Scientist: What surface of the target does this binder cover?

Colleague: A patch of strands, with the helices and loops beside them, on the ribosomal silencing factor RsfS from Bacillota. It mixes aliphatic, aromatic and charged side chains. All the structures and outcomes here come from computation, not from measurement.

Scientist: The target sequence is MDTKEQAHLIAKALSSKKGLDVEVIKISDVSVLADYIVIATGTSSTHVKALADEVEYQLDEAGFSVSHVEGHRGNGWILLDYIDIIVHVFDDKSREYYNLERLWEDGTVVKFDDVD

The starting minibinder, 69 residues long, is QLNPLKVIFEAWKLLMRADKENVEKLIDMIIKLQKAKRTSKKKGAEVLEELAELNAEVQAEVEAEEAAQ

Structure prediction before any mutation:
Amino acid sequence: MDTKEQAHLIAKALSSKKGLDVEVIKISDVSVLADYIVIATGTSSTHVKALADEVEYQLDEAGFSVSHVEGHRGNGWILLDYIDIIVHVFDDKSREYYNLERLWEDGTVVKFDDVD
Amino acid sequence: QLNPLKVIFEAWKLLMRADKENVEKLIDMIIKLQKAKRTSKKKGAEVLEELAELNAEVQAEVEAEEAAQ
């Protein structure tokens, strides 16, 4: 499973648990940090946790263990580090507050037909 | 020796713990670093050092505040 396919699996996991505004951004051309950024919004700190847990679950089932996890649901932001893919799950307030999309505005948005 | 991936990742981790003023400083520096690396390798290295220094300052502030609680 290549990195784009991993990003697709992550986005599907987030969508399957009703993640909002799920975005996949290819940044390999503009950053050495990772190949893809995946962002989603949860409606509560509990939802943010459930989204992150579903990603970990589905990636573990596919044979990919998370390298590092940062944050706790109390702050409304969880980061999952899959080395070549960085996943950010925010609540509404944190997503607006950090506005991290500005870090990747020069990246390429990737659309998947089964993620909305 | 500065590793760009480690420096940027440390800054991201600090965003979750820092106060609003330091969050904006870190975000501004990360953006500056991304733009500098696209401009030149030398410029990117200079900004990377600046970000590493900011990380150290913010880390110390966060640790001091957490210890005071």

Each candidate is compared with the baseline, the best design so far. What does L5→Y in the binder's first helix do?

Colleague: The modelled interaction stays about the same, so the start remains the baseline. Neither design can be placed reliably on the target, which leaves no contacts to compare.

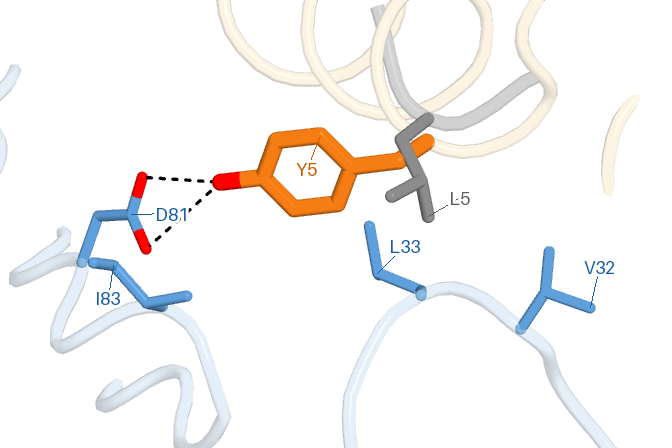
L5→Y near target V32, L33, D81 and I83, with the old side chain gray, the new one orange and target residues blue. The close-ups each come from a single predicted structure, whose polar contacts are dashed; only those that persist from model to model count as bonds in the text.

Scientist: And L5→I + K13→Y + V23→W, across the first two helices?

Colleague: The predicted interaction gets weaker. The binder's placement is still uncertain, so contacts cannot explain why.

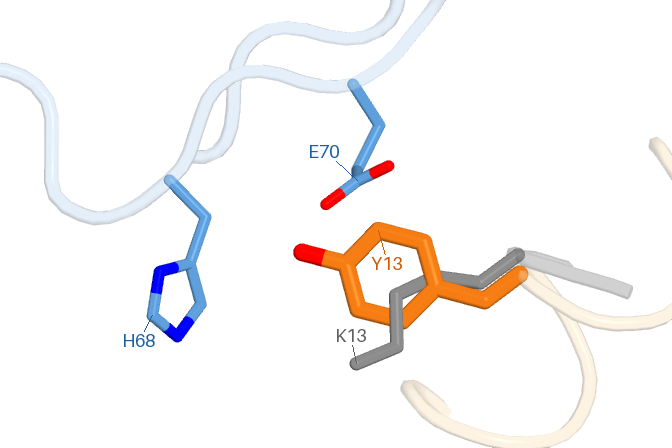
K13→Y with target H68 and E70.

Scientist: What about I8→L + K13→L + I27→L, in the same helices?

Colleague: This also comes out weaker in the model. Again there is no dependable pose, and no substitution can be singled out.

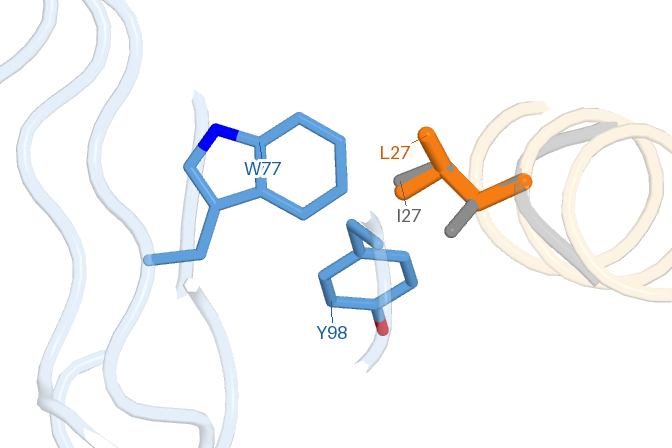
I27→L near target W77 and Y98, with the old binder laid onto the new pose.

Scientist: How does L5→R fare?

Colleague: The modelled interaction gets stronger, and this becomes the baseline. The binder now has a credible pose, in which its arginine forms a salt bridge with target D81, hydrogen bonds to the backbone of target L33 and I83, and rests against I83. A long side chain tipped with positive charge and hydrogen bond donors plausibly anchors the helix here.

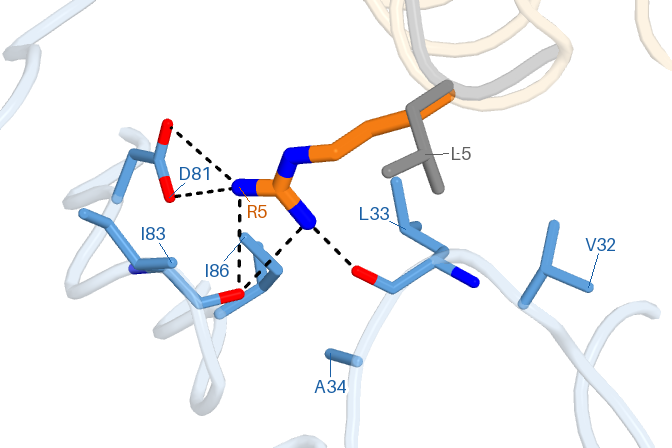
L5→R with target L33, D81 and I83.

Scientist: Next door, what does P4→K do?

Colleague: It makes little difference to the prediction, and proline stays. Lysine lies against target V32, which proline only grazes, but the closer contact brings no clear benefit.

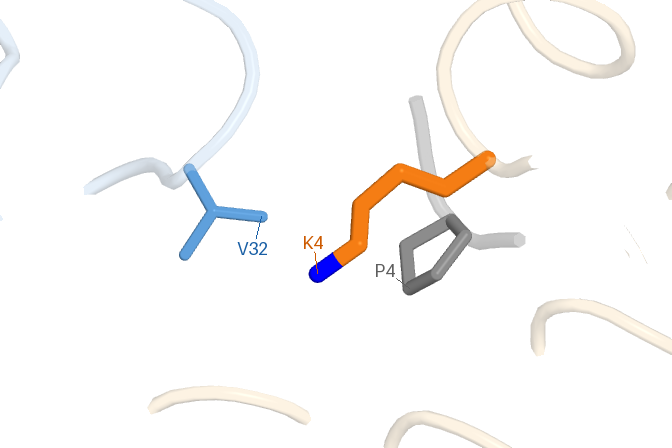
P4→K beside target V32.

Scientist: And R38→K, in the second helix?

Colleague: The computed interaction holds level, so arginine remains. Lysine preserves the salt bridge to target D106, as its charge would suggest, and adds contact with target V30.

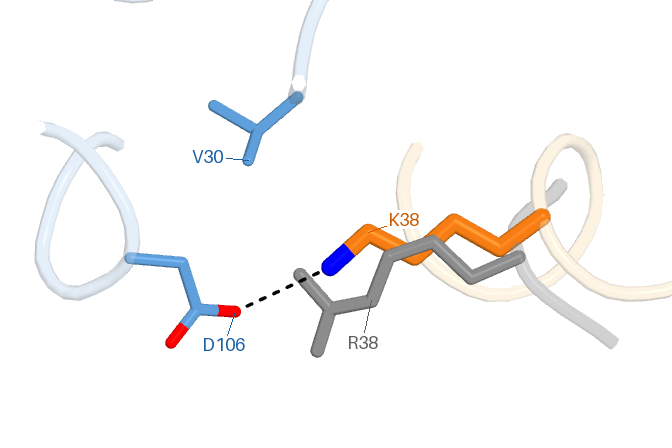
R38→K with target V30 and D106.

Scientist: What if the charge goes, with R38→A?

Colleague: Predicted strength is again about the same, and the baseline stands. Alanine loses the bridge to target D106 and makes no lasting contact, so that bridge appears dispensable.

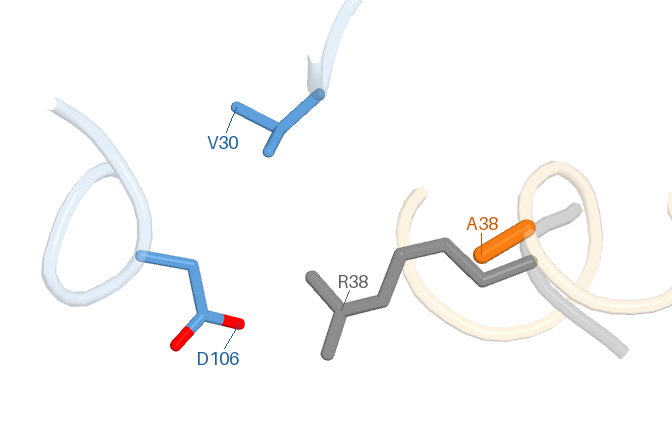
R38→A with target V30 and D106.

Scientist: How about I27→Y, midway along that helix?

Colleague: It weakens the modelled interaction. Isoleucine sits against target L100 and R102. Tyrosine also reaches target Y98 and L103, and hydrogen bonds to R102 and the backbone of Y98 and N99. However, binder E24 loses its salt bridge to target R102, and binder Q34 its bond to the target's L103 backbone. The bulky ring seems to gain contacts at its neighbors' expense.

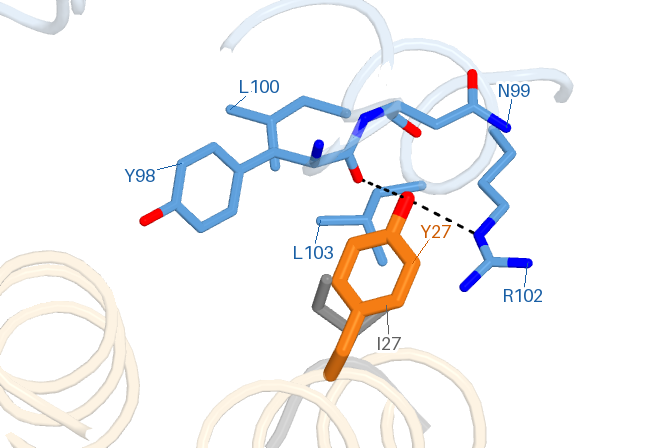
I27→Y among target Y98, N99, L100, R102 and L103.

Scientist: What comes of K20→H + V23→I + R38→F, all in the second helix?

Colleague: There is no real change in the prediction, so none is kept. Histidine only brushes target Y97, losing lysine's hydrogen bond to its backbone. Isoleucine adds Y97 to valine's contact with target Y98. Phenylalanine trades the salt bridge for contact with target D29 and V30. Gains and losses may cancel.

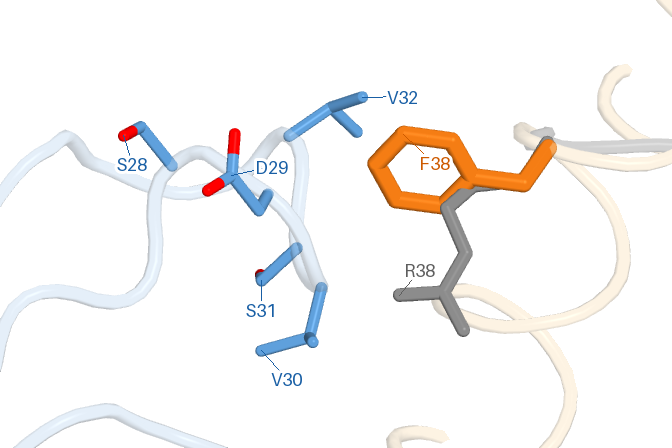
R38→F near target D29 and V30, with the old binder laid onto the new pose.

Scientist: And R5→Y + F9→M + I27→V?

Colleague: The computed interaction gets weaker. Tyrosine touches target L33 and hydrogen bonds to target D81, but lacks arginine's salt bridge and backbone bonds. Methionine makes only glancing contacts, whereas phenylalanine lies against target H68, L79 and D81. Valine keeps target R102 but loses L100. Any of these could be responsible, despite a new salt bridge from binder K13 to target E70.

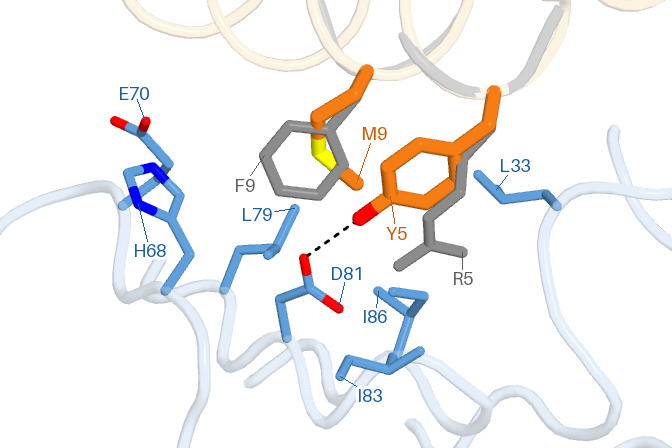
R5→Y + F9→M with target L33, H68, L79, D81 and I83.

Scientist: What does W12→F do in the first helix?

Colleague: The modelled interaction gets far stronger, giving a new baseline. Both rings meet target L33, L79 and W104, but phenylalanine exchanges target I86 and H88 for L103. Binder R5 also settles against target L33, and binder Q34 gains a hydrogen bond to target S31. Perhaps the smaller side chain lets the binder seat better on this hydrophobic patch.

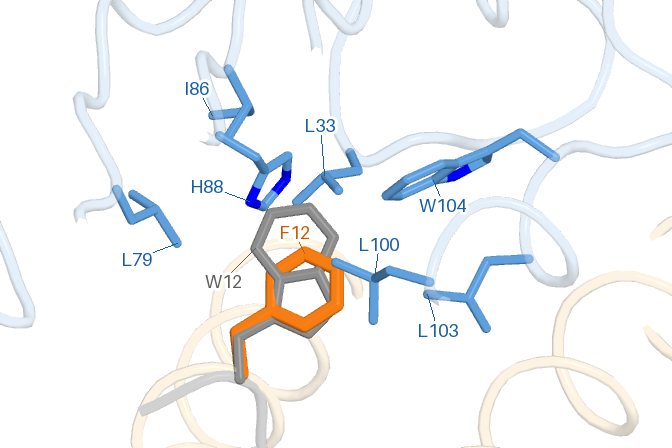
W12→F among target L33, L79, I86, H88, L103 and W104.

Scientist: One turn earlier, what about F9→N?

Colleague: Predicted binding weakens. Asparagine touches target H68 in place of L79 and D81. Among other shifts, binder F12 loses target W104, and binder M16 loses target L79. A small polar group probably suits this edge of the hydrophobic patch poorly.

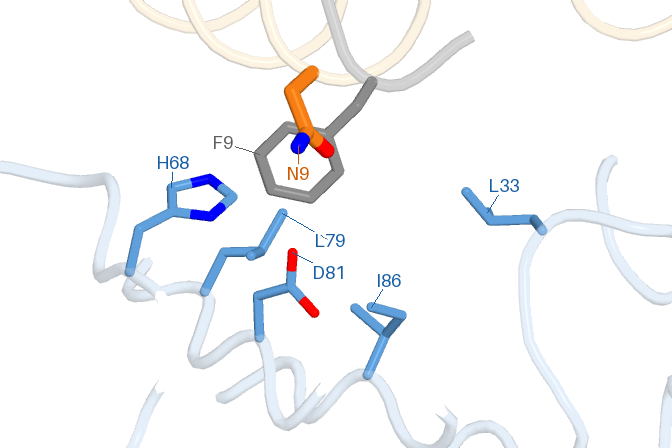
F9→N with target H68, L79 and D81.

Scientist: And V23→Y in the second helix?

Colleague: The model gives a weaker interaction. Tyrosine keeps valine's contact with target Y98, hydrogen bonds to its backbone and reaches target W77. But binder L15 loses W77, and binder F9 and F12 shift off target L79. The large ring may displace the first helix.

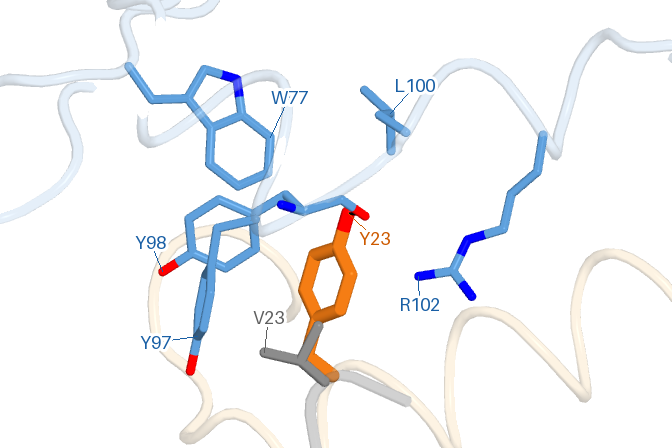
V23→Y near target W77, Y97 and Y98.

Scientist: How does I8→M + F9→L + I27→T compare?

Colleague: It is weaker than the baseline in the prediction. Methionine keeps position 8 against target L33, and leucine moves position 9 from target L79 and D81 to L33. Threonine only skims target R102 and L103, where isoleucine presses on R102. Binder E24 loses its salt bridge, and binder K20 its bond to the target's Y97 backbone. The individual effects cannot be separated.

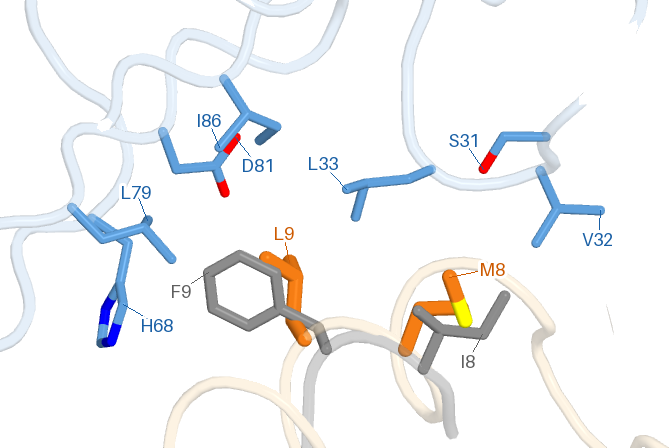
I8→M + F9→L with target L33, L79 and D81.

Scientist: What about E49→K in the third helix?

Colleague: The computed interaction is essentially unchanged, and glutamate stays. Neither side chain engages the target consistently. Binder Q34 loses its hydrogen bond to target S31 at no evident cost.

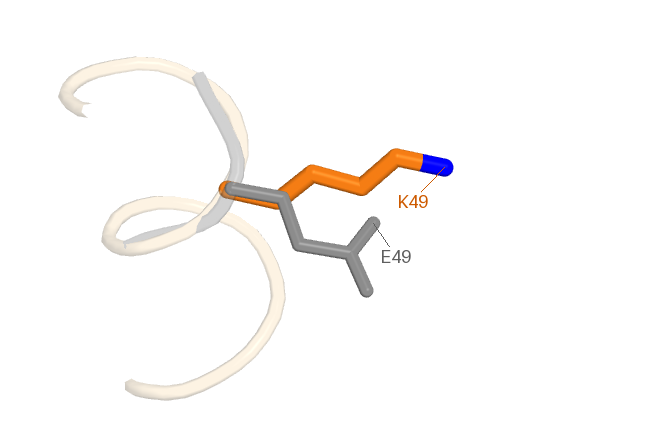
E49→K, with no target residue close enough to draw.

Scientist: And a charge in the second helix, I27→E?

Colleague: That makes the modelled interaction weaker. Glutamate turns isoleucine's nonpolar contact with target R102 into a salt bridge and touches target L103. Binder D28 also pairs with R102, but binder E24 loses its bridge there and binder I30 loses L103. The new charge pairs apparently fail to repay what they displace.

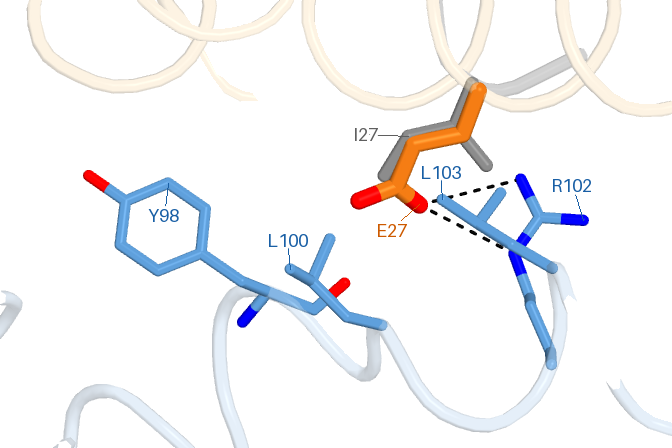
I27→E with target L100, R102 and L103.

Scientist: Farther along that helix, what does K37→G do?

Colleague: The prediction hardly moves, so the baseline stands. Lysine has only a light contact with target V32 and glycine has no persistent one, so there seems little to lose.

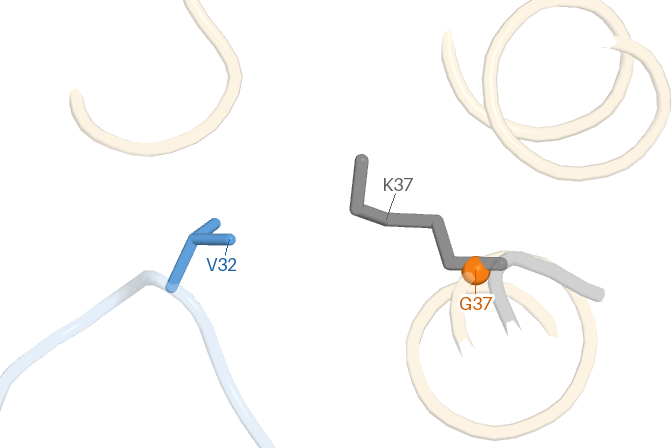
K37→G near target V32.

Scientist: How about L15→M in the first helix?

Colleague: It strengthens the modelled interaction and is carried forward. Like leucine, methionine lies against target W77 while its backbone hydrogen bonds to target Y98, so its own contacts do not explain the gain. The effect may be indirect: binder F9 gains target L33 and I86, and binder F12 gains W77, although binder M16 loses target L79.

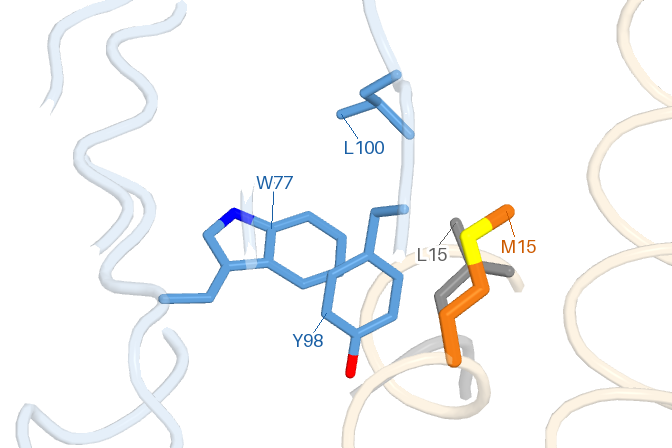
L15→M with target W77, Y98 and L100.

Scientist: And F9→L + F12→L + K37→M?

Colleague: The predicted interaction gets stronger, and all three join the baseline. Binder L9 keeps target L33 but gives up L79, D81 and I86. Binder L12 keeps target L79 and L100 but gives up L33, W77, L103 and W104. Methionine meets target V32, as lysine does in the preceding baseline.

Meanwhile binder R5 gains contact with target I83, binder K13 a salt bridge to target E70, and binder Q34 a hydrogen bond to target W104. Smaller side chains may let these partners approach, but the credit belongs to the combination.

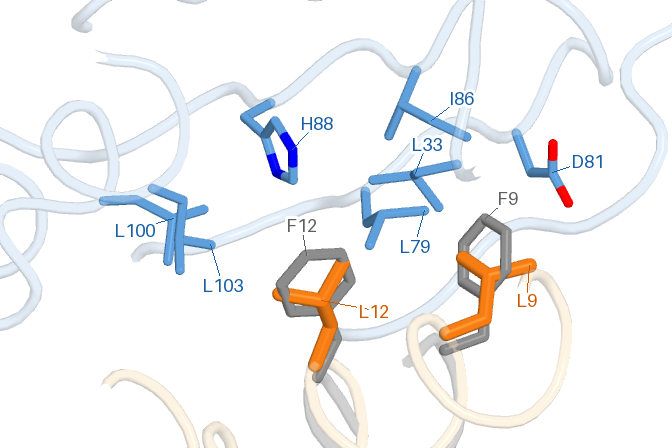
F9→L + F12→L among target L33, L79, D81, I86, L100 and L103.

Scientist: Which candidate is best overall?

Colleague: That one, with a far stronger modelled interaction than the start. It carries L5→R + F9→L + W12→L + L15→M + K37→M, and its interface is predicted with confidence.

Its sequence is QLNPRKVILEALKLMMRADKENVEKLIDMIIKLQKAMRTSKKKGAEVLEELAELNAEVQAEVEAEEAAQ

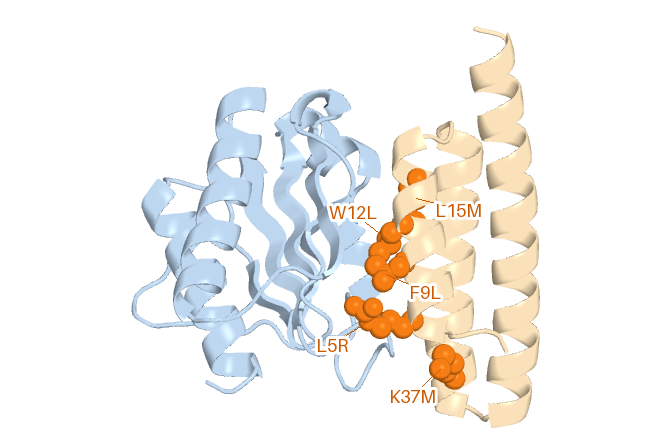
The whole final complex, with the target pale blue, the binder pale orange and side chains that differ from the start as orange spheres.

Scientist: So what does this target want from a binder?

Colleague: The predictions favor a hydrophobic face of moderate bulk with polar anchors around it. On the first helix, that means arginine at position 5, facing target D81 and the nearby backbone, and a nonpolar side chain smaller than tryptophan at 12, over target L79. Methionine is preferred to leucine at 15, beside target W77. Position 9 does better with phenylalanine than asparagine, while leucine there appears in both a weaker and a stronger combination.

On the second helix, the predictions favor isoleucine at 27, against target R102 and L103, and a compact residue such as valine at 23, against target Y98. The bridge from binder E24 to target R102 seems worth preserving, since several poorer candidates lose it. Binder positions 4, 37, 38 and 49 tolerate the single substitutions tried.

The models argue against tyrosine at 23 or 27 and glutamate at 27. Each adds contacts of its own while others vanish nearby, so a substitution is best judged across the whole interface.